# A minibinder against a cyanobacterial pentapeptide repeat protein

The binder covers a surface made mostly of loops on a pentapeptide repeat-containing protein from Cyanophyceae. Exposed phenylalanines lie there among arginine and lysine side chains and stretches of accessible backbone.

Target sequence: MEAKEFLKRYASGARNFSGIELSGASLFNTKLSFINLSFADLSGADLRGGDLFGADLQSTNFRDANLAGVNLSRANLRGAKLYGADLRGANLRNARFVGIFYDPSTQFPDGFCPPAPPA

Starting binder, 66 residues: SNEFLDEAERQVDRELAQIEPTPELVAGYKELKRLRREGKLTEESAKQVIAALGRMLAEDIAAQQQ

In silico complex, binder last:
């Protein structure tokens, strides 16, 4: 789905986008609070400065996504794939990140201690 | 219709009055109320948002009991 159509549906009140394909989408500075993007493909997406407060991001693919400065407070990131993602300046307060997948290229906010990746 | 959602919203409101909620939880609840008044949430999405706020509230209550 193209980013423009996705944002139009969100603005109209839809919140369930589980499994949606948004690879490479331009979502800079978008307000997406309470969205369900579980199992979605957001690889390579630009989400800088966005708002994902309270979002369900379980098992979401954020490989190489730009999440710099994003608000992820209270988000469910269980099982999210963060390989190569940029999370510098992101707000992760009270987010759930058990079982996240990441690698040495993943950039976390200063002072954040990621949990050990699952086996 | 929306009577279930109105009562669910009032329940969250009552529970918020019993604790010191985090500012982000308060802001999230205010956002829900605004979106519902403006007609910018489907009924199903409003149920989802209220449920999410209820879980956050339970987390704040548990944190304040320790």
């Amino acid at each position: 789905m193209e980013a423009k159509e996705f944002l139009k549906r969100y603005a109209s009140g839809a919140r369930n986008f589980s499994g949606i394909e948004l690879s490479g989408a331009s979502l800079f500075n978008t307000k997406l609070s309470f969205i369900n993007l579980s199992f979605a493909d957001l690889s390579g997406a630009d989400l800088r400065g966005g708002d994902l407060f309270g979002a369900d991001l379980q098992s979401t693919n954020f490989r190489d996504a730009n999440l710099a400065g994003v608000n992820l407070s209270r988000a469910n990131l269980r099982g999210a794939k963060l390989y190569g993602a940029d999370l510098r300046g992101a707000n992760l307060r009270n987010a759930r990140f058990v079982g996240i997948f990441y690698d040495p290229s993943t950039q976390f906010p200063d002072g954040f201690c990621p949990p050990a990746p699952p086996a | 219709s929306n009577e279930f959602l109105d009562e669910a919203e009032r329940q969250v409101d009552r529970e918020l009055a019993q604790i010191e909620p985090t500012p982000e939880l308060v802001a999230g609840y205010k956002e829900l109320k605004r979106l519902r008044r403006e007609g910018k949430l489907t009924e199903e999405s409003a149920k989802q948002v209220i449920a999410a706020l209820g879980r956050m509230l339970a987390e704040d209550i548990a944190a304040q009991q320790q």

All structures here are predicted, and every statement about binding comes from computing on their interfaces, not from measurement.

In the starting design, binder helix 3 crosses target Phe34 and reaches target Phe53 and Arg74. Helix 2 meets target Lys31, Ser33 and Phe53, and the loop joining these helices lies against target Gly13 and Arg15. Each variant is made from the best design so far and compared with it.

## Helix 3 and the loop before it

With T42D and M56F, the binder is predicted to bind better. Binder Met56 in helix 3 rests against target Phe53 and Arg74, whereas Phe56 spans target Phe34, Gly54 and Arg74. A flat ring plausibly suits the exposed glycine and its large neighbors. In the loop, binder Asp42 loses the backbone hydrogen bond that Thr42 makes with target Gly13. The contacts point toward the ring, though the mutations are not tested separately. Both are carried forward.

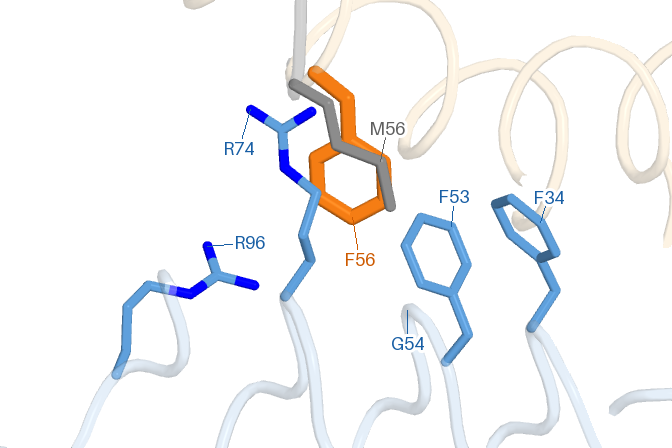
M56F, with the old side chain in gray, the new one in orange, and target residues including Phe34, Gly54 and Arg74 in blue. Dashes in these pictures mark polar contacts in a single prediction; a bond that most other predictions lack is treated as absent in the text.

Computed binding goes down sharply with E31K and S45Y, and the variant has no reliable placement on the target. Binder Ser45, early in helix 3, hydrogen-bonds to the backbone of target Arg15, where a tyrosine may not fit. Binder Glu31 in helix 2 grazes the same arginine, which could repel a lysine.

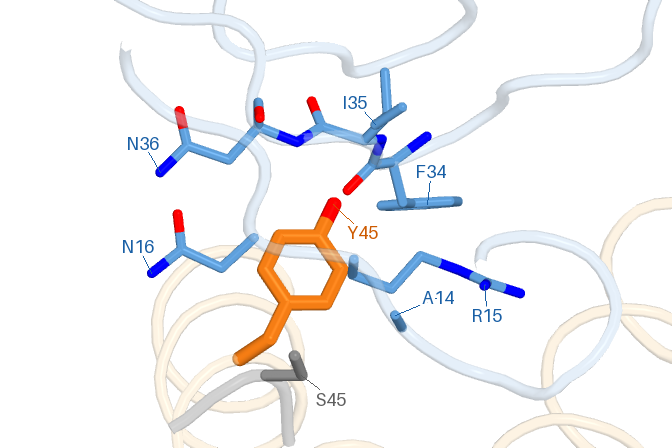
S45Y laid onto the earlier design's pose, near target Arg15, Phe34 and Ile35.

Combining E44L, Q48Y and F56A in helix 3 gives much lower predicted affinity. Binder Leu44 cannot keep the glutamate's hydrogen bond to target Asn16. Binder Tyr48 still touches target Asn36 but lacks the glutamine's hydrogen bonds to it and to the target Phe34 backbone. Binder Ala56 retains target Arg74 while losing Phe34 and Gly54, so both polar contacts and packing suffer.

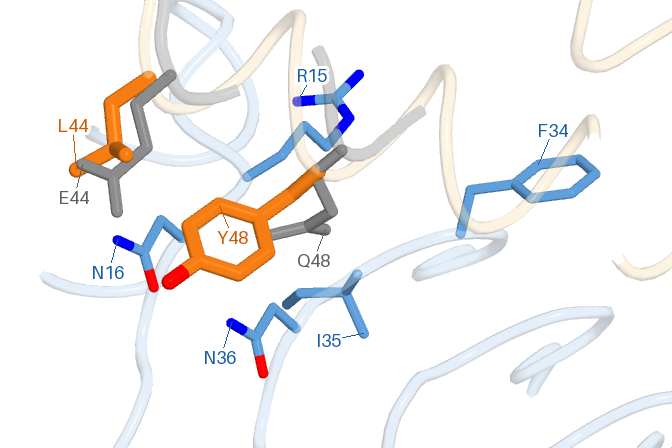
Q48Y and E44L beside target Asn16, Phe34 and Asn36.

S45E, L53E and F56R are predicted to destabilize the complex severely. No dependable bound arrangement emerges. Binder Leu53 and Phe56 both cover target Phe34, and charged replacements are probably poor partners for that ring. Binder Arg56 would also bring positive charge close to target Arg74.

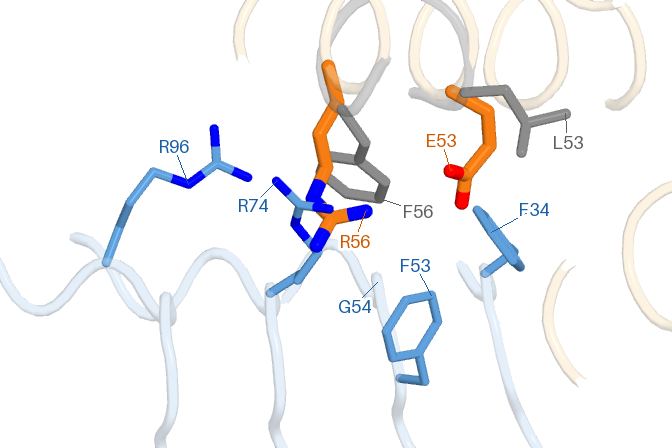
F56R and L53E superimposed on the earlier design's pose, with target Phe34, Phe53 and Arg74.

## Both helices at the aromatic patch

The variant with L25F and K40R is predicted to bind far worse. Binder Leu25 in helix 2 leans on target Phe53, while the binder's loop residue Lys40 only brushes target Ser12 and Gly13. Both mutations preserve the general chemistry, yet the binder's position becomes uncertain. The contacts do not explain so large a loss.

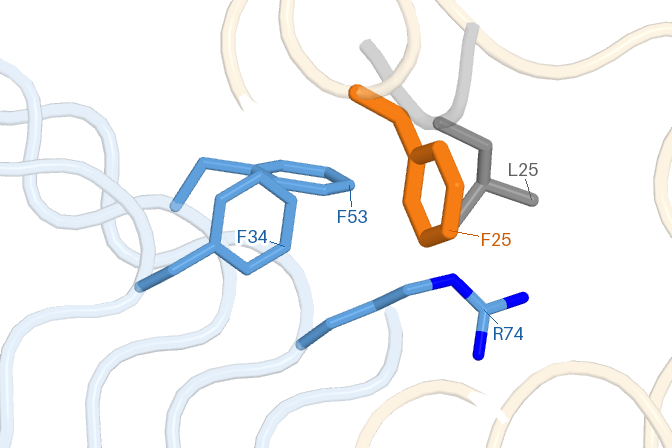
L25F with target Phe34, Phe53 and Arg74.

Predicted affinity is much lower with L35Y and F56L. In helix 2, binder Tyr35 keeps the leucine's contact with target Gly13, adds target Ser12 and hydrogen-bonds to the backbone of target Ala11. Binder Leu56 reaches target Phe34, Phe53 and Arg74 but leaves Gly54, and binder Leu25 comes off target Phe53. The lost packing may outweigh the additions.

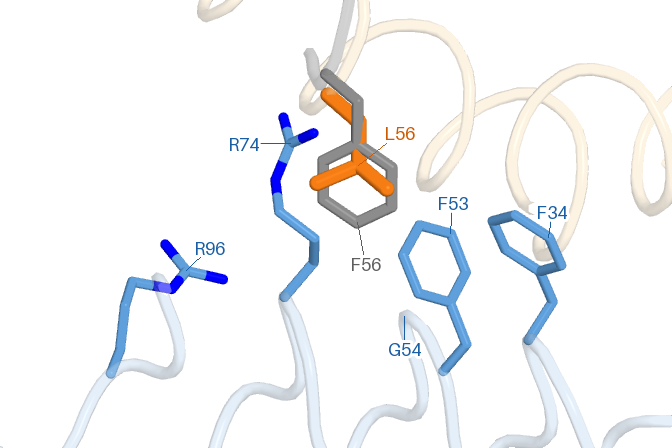
F56L among target Phe34, Phe53, Gly54 and Arg74.

E24S with V49F lowers computed binding. Binder Ser24 touches target Phe53 as the glutamate does. Binder Phe49 stays on target Phe34 but loses the valine's contact with target Arg15. Nearby, binder Ser45 lets go of that arginine and binder Gln48 loses its hydrogen bond to target Asn36, suggesting that the larger side chain disturbs the seating of helix 3.

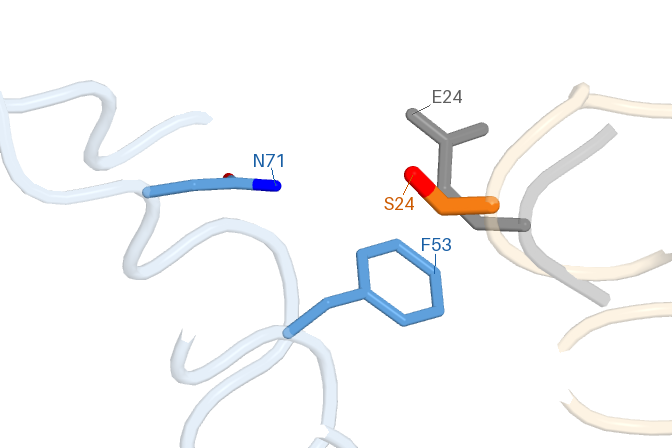
E24S next to target Phe53 and Asn71.

A variant carrying K40A, A52K and F56M is predicted to bind worse. Binder Lys52 replaces the alanine's packing against target Phe34 with hydrogen bonds to the backbone of target Phe34 and Gly54. The binder shifts, and its Glu24 forms salt bridges with target Arg74 and Arg93. However, binder Met56 lacks the ring's contacts with target Phe34 and Gly54, and binder Leu25 and Leu35 lose their packing. The new polar contacts apparently do not compensate.

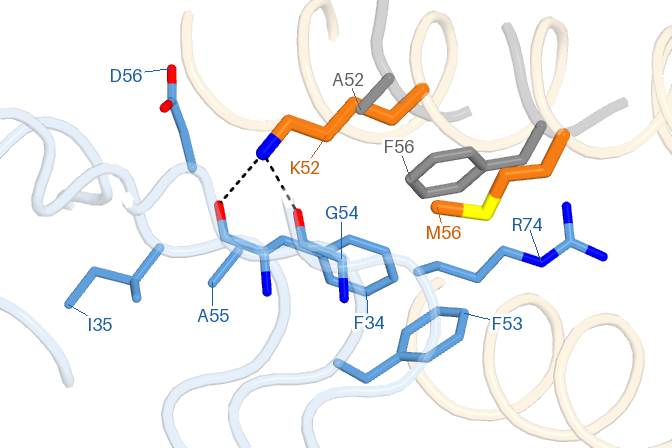
F56M and A52K with target Phe34, Phe53, Gly54 and Arg74.

## The charged rim

E59Q and D60V send computed binding far down. Binder Glu59 and Asp60, late in helix 3, each form a salt bridge with target Arg74. With both made neutral, the binder cannot be placed with confidence, which suggests that negative charge here helps anchor the helix.

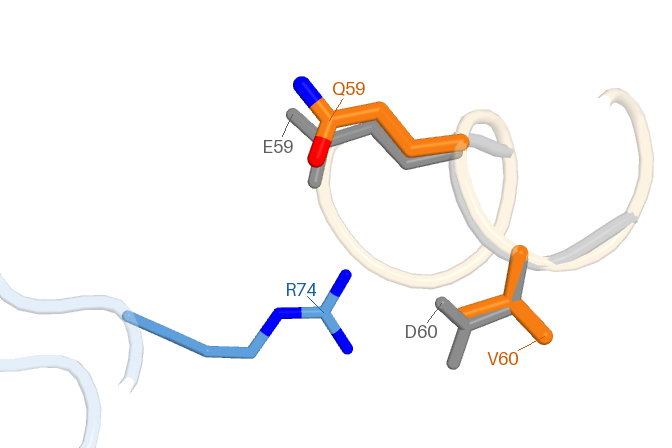
E59Q and D60V laid onto the earlier design's pose, beside target Arg74.

Together, E31K and K40E are predicted to destabilize the complex greatly. The original contacts are faint, binder Glu31 with target Arg15 and binder Lys40 with target Ser12 and Gly13, and the variant yields no trustworthy arrangement to compare. Repulsion between binder Lys31 and the basic target surface would fit both variants containing E31K, but neither isolates it.

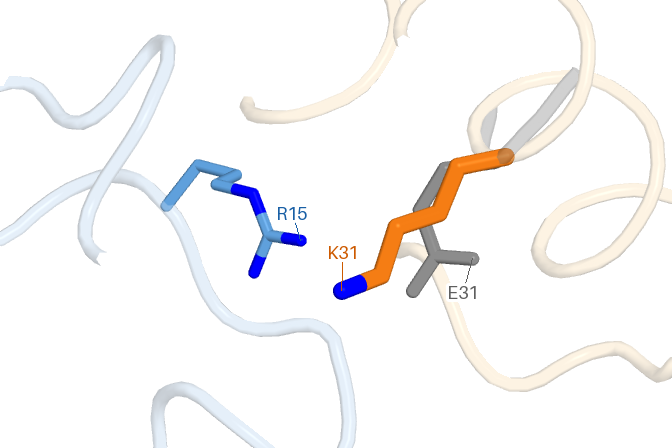
E31K near target Arg15.

Predicted affinity is higher with T22S, E24D and A52K. The binder shifts, and its loop residue Ser22 gains a hydrogen bond to target Arg74. Where binder Glu24 only rests on target Phe53, the shorter Asp24 also forms a salt bridge with target Arg74 and hydrogen bonds to target Ser73 and Asn94. Binder Lys52 donates a hydrogen bond to the backbone of target Gly54. This polar network seems to outweigh the packing lost at binder Leu25 and Leu35, this time with binder Phe56 present. All three mutations are carried forward.

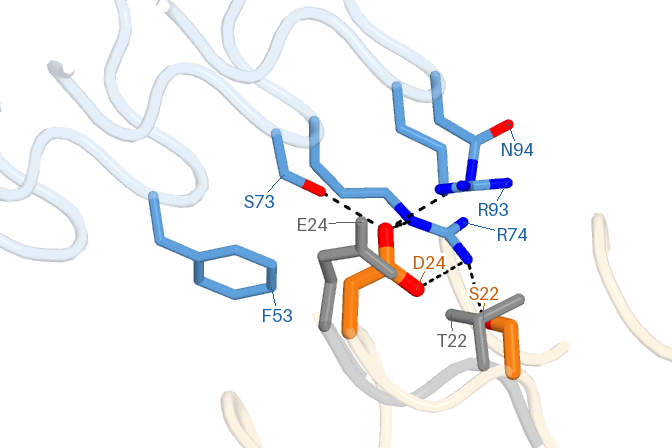
E24D and T22S, with the old binder laid onto the new pose, near target Ser73, Arg74, Arg93 and Asn94.

With E31Q and K52N, computed binding goes down. In the best design so far, binder Glu31 forms a salt bridge with target Lys31, and the neutral glutamine hydrogen-bonds to target Ser33 instead. Binder Asn52 appears too short to keep the lysine's bond to the target Gly54 backbone. Either loss could account for the result.

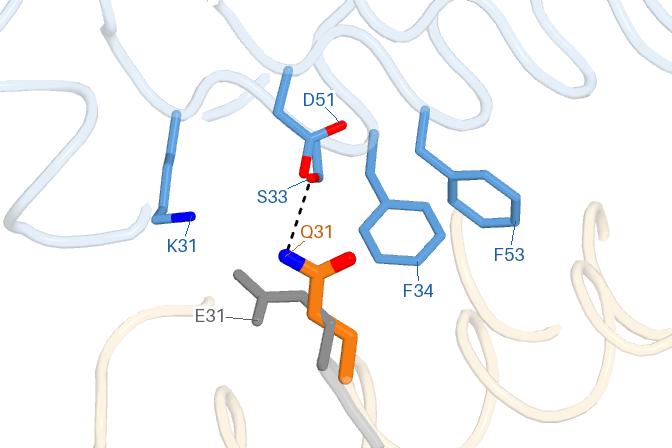
E31Q beside target Lys31, Ser33 and Phe34.

## Around target Phe34 and Gly54

G28L plus S45Y is predicted to bind much worse, leaving the bound position unresolved. Binder Gly28 in helix 2 skims target Phe34 and Phe53, and binder Ser45 sits against target Arg15. Both are small residues facing the target, so bulky replacements may hold the surfaces apart.

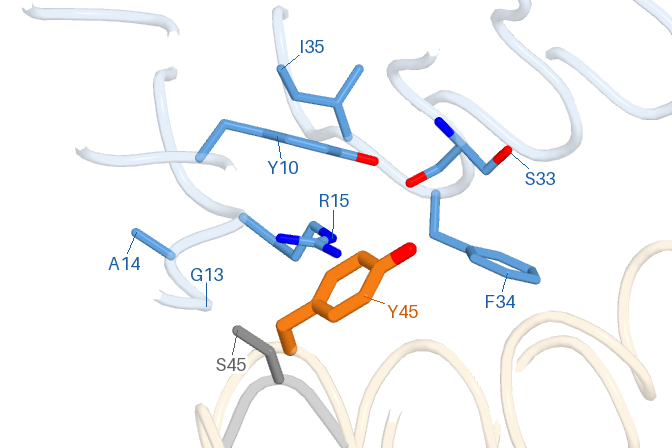
S45Y superimposed on the earlier design's pose, with target Gly13, Arg15 and Phe34.

L32I and G39Y lower predicted affinity greatly. Binder residue 32 trades a glancing contact with target Phe34 for one with target Arg15, and binder Tyr39 in the loop finds no lasting partner. The binder moves, its Ser22 loses the hydrogen bond to target Arg74, and its Asp24 approaches the like-charged target Asp51. The mutations may act indirectly, by altering the shape of helix 2 or the loop.

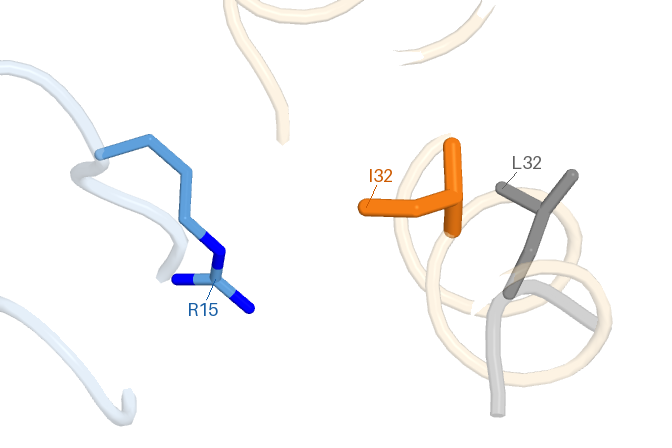
L32I with target Arg15.

The combination of K40A, V49T and K52R is predicted to destabilize the complex. Binder residue 40 bonds to target Arg15 through its backbone, so alanine preserves that link. Binder Thr49 still meets target Phe34, and binder Arg52 bonds to the backbone of target Phe34 as well as Gly54. These contacts offer no clear cause, although a hydroxyl may suit the aromatic surface less than valine's methyl group.

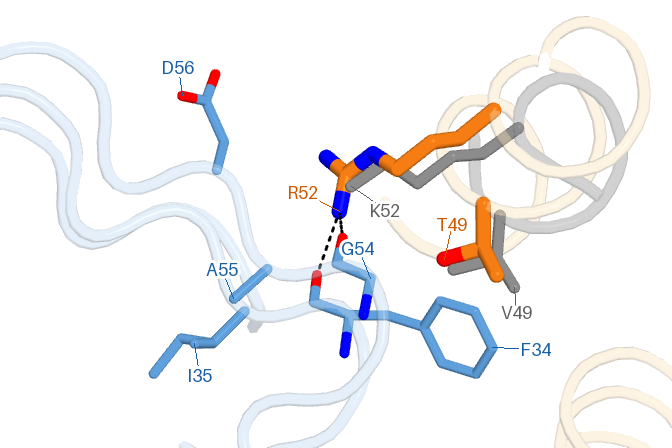
K52R and V49T near target Phe34, Gly54 and Asp56.

Computed binding goes up with L32Y and V49A. Binder Tyr32 lies against target Phe34, which the leucine hardly reaches, and the smaller binder Ala49 stays in touch with the same ring. Binder Leu53 gains contact with target Phe53, while binder Glu31 loses its salt bridge to target Lys31. A larger residue on helix 2 and a smaller one on helix 3 may fit around target Phe34 as a pair. Both mutations are kept.

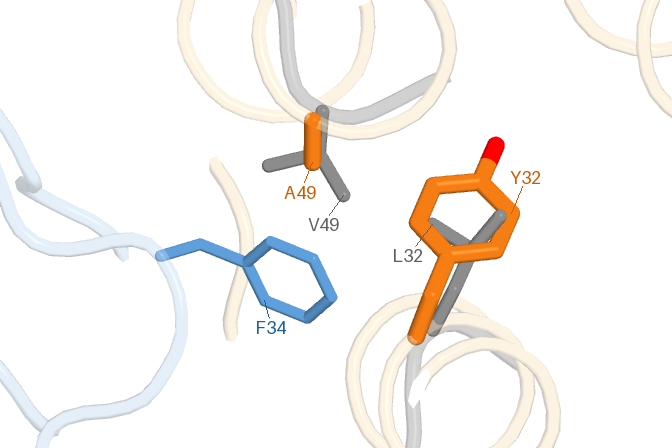
V49A and L32Y around target Phe34.

D42T and F56M, which restore two starting residues, give far lower predicted affinity. Binder Asp42 by now has a backbone hydrogen bond with target Gly13, and Thr42 makes the same one. Binder Met56 keeps target Phe53 and Arg74 but loses the contact with target Gly54 and its own backbone's hydrogen bond to that arginine. Position 56 is therefore the likelier cause, though an effect of the lost charge at 42 cannot be excluded.

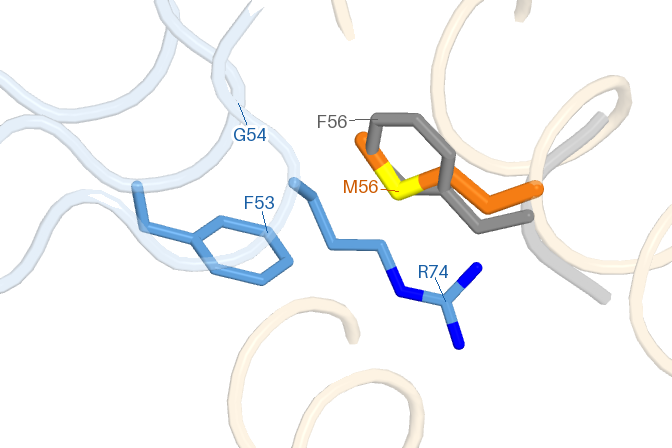
F56M beside target Phe53, Gly54 and Arg74.

With E31R and L35K, the binder is predicted to bind far worse and finds no convincing position. Binder Leu35 now rests on target Phe34, and binder Glu31 lies loosely by target Lys31, Ser33 and Phe34. The mutations probably spoil hydrophobic packing while adding positive charge near the target lysine.

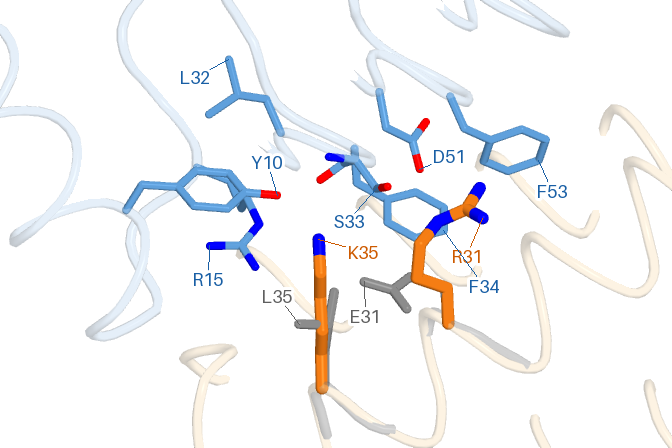
E31R and L35K laid onto the earlier design's pose, with target Arg15, Ser33 and Phe34.

## The whole interface

The best design overall comes from the L32Y and V49A variant and carries T22S, E24D, L32Y, T42D, V49A, A52K and M56F. It is predicted to bind far better than the starting binder, and its interface is modelled with confidence.

Final sequence: SNEFLDEAERQVDRELAQIEPSPDLVAGYKEYKRLRREGKLDEESAKQAIAKLGRFLAEDIAAQQQ

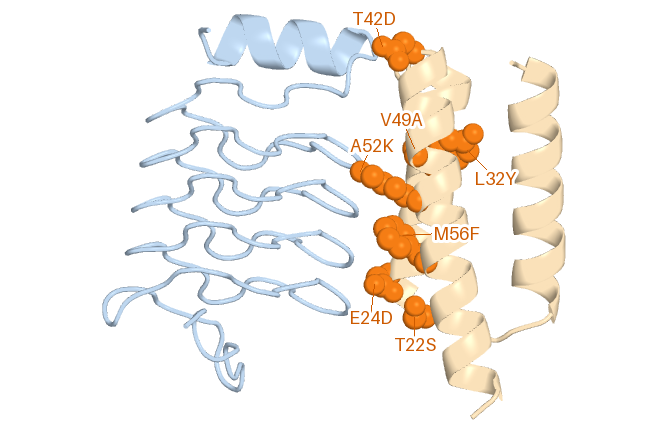
The final complex, with the target in pale blue, the binder in pale orange and side chains that differ from the start as orange spheres.

The predictions favor a hydrophobic center bordered by acidic and hydrogen-bonding groups, though mutations always come in combination and single-position preferences are inferred. In the center, binder Tyr32, Leu35, Ala49 and Leu53 surround target Phe34. Binder Phe56 lays an aromatic ring across target Phe53, Gly54 and Arg74, and every variant that replaces it has lower predicted affinity.

At the rim, the predictions favor acids at binder positions 24, 59 and 60 to pair with target Arg74, supported by a small hydrogen-bonding residue at binder position 22. Binder Lys52 supplies a long donor for the backbone of target Gly54. At the other end, the backbone of binder residues 40 and 42 and the small binder Ser45 hold target Gly13 and Arg15.

The predictions disfavor variants that put positive charge at binder position 31, add charge at 35, 53 or 56, or neutralize 59 and 60 together. The same holds for those with bulkier side chains at binder positions 28, 39, 45 or 49, where the computed fit appears to rely on small residues.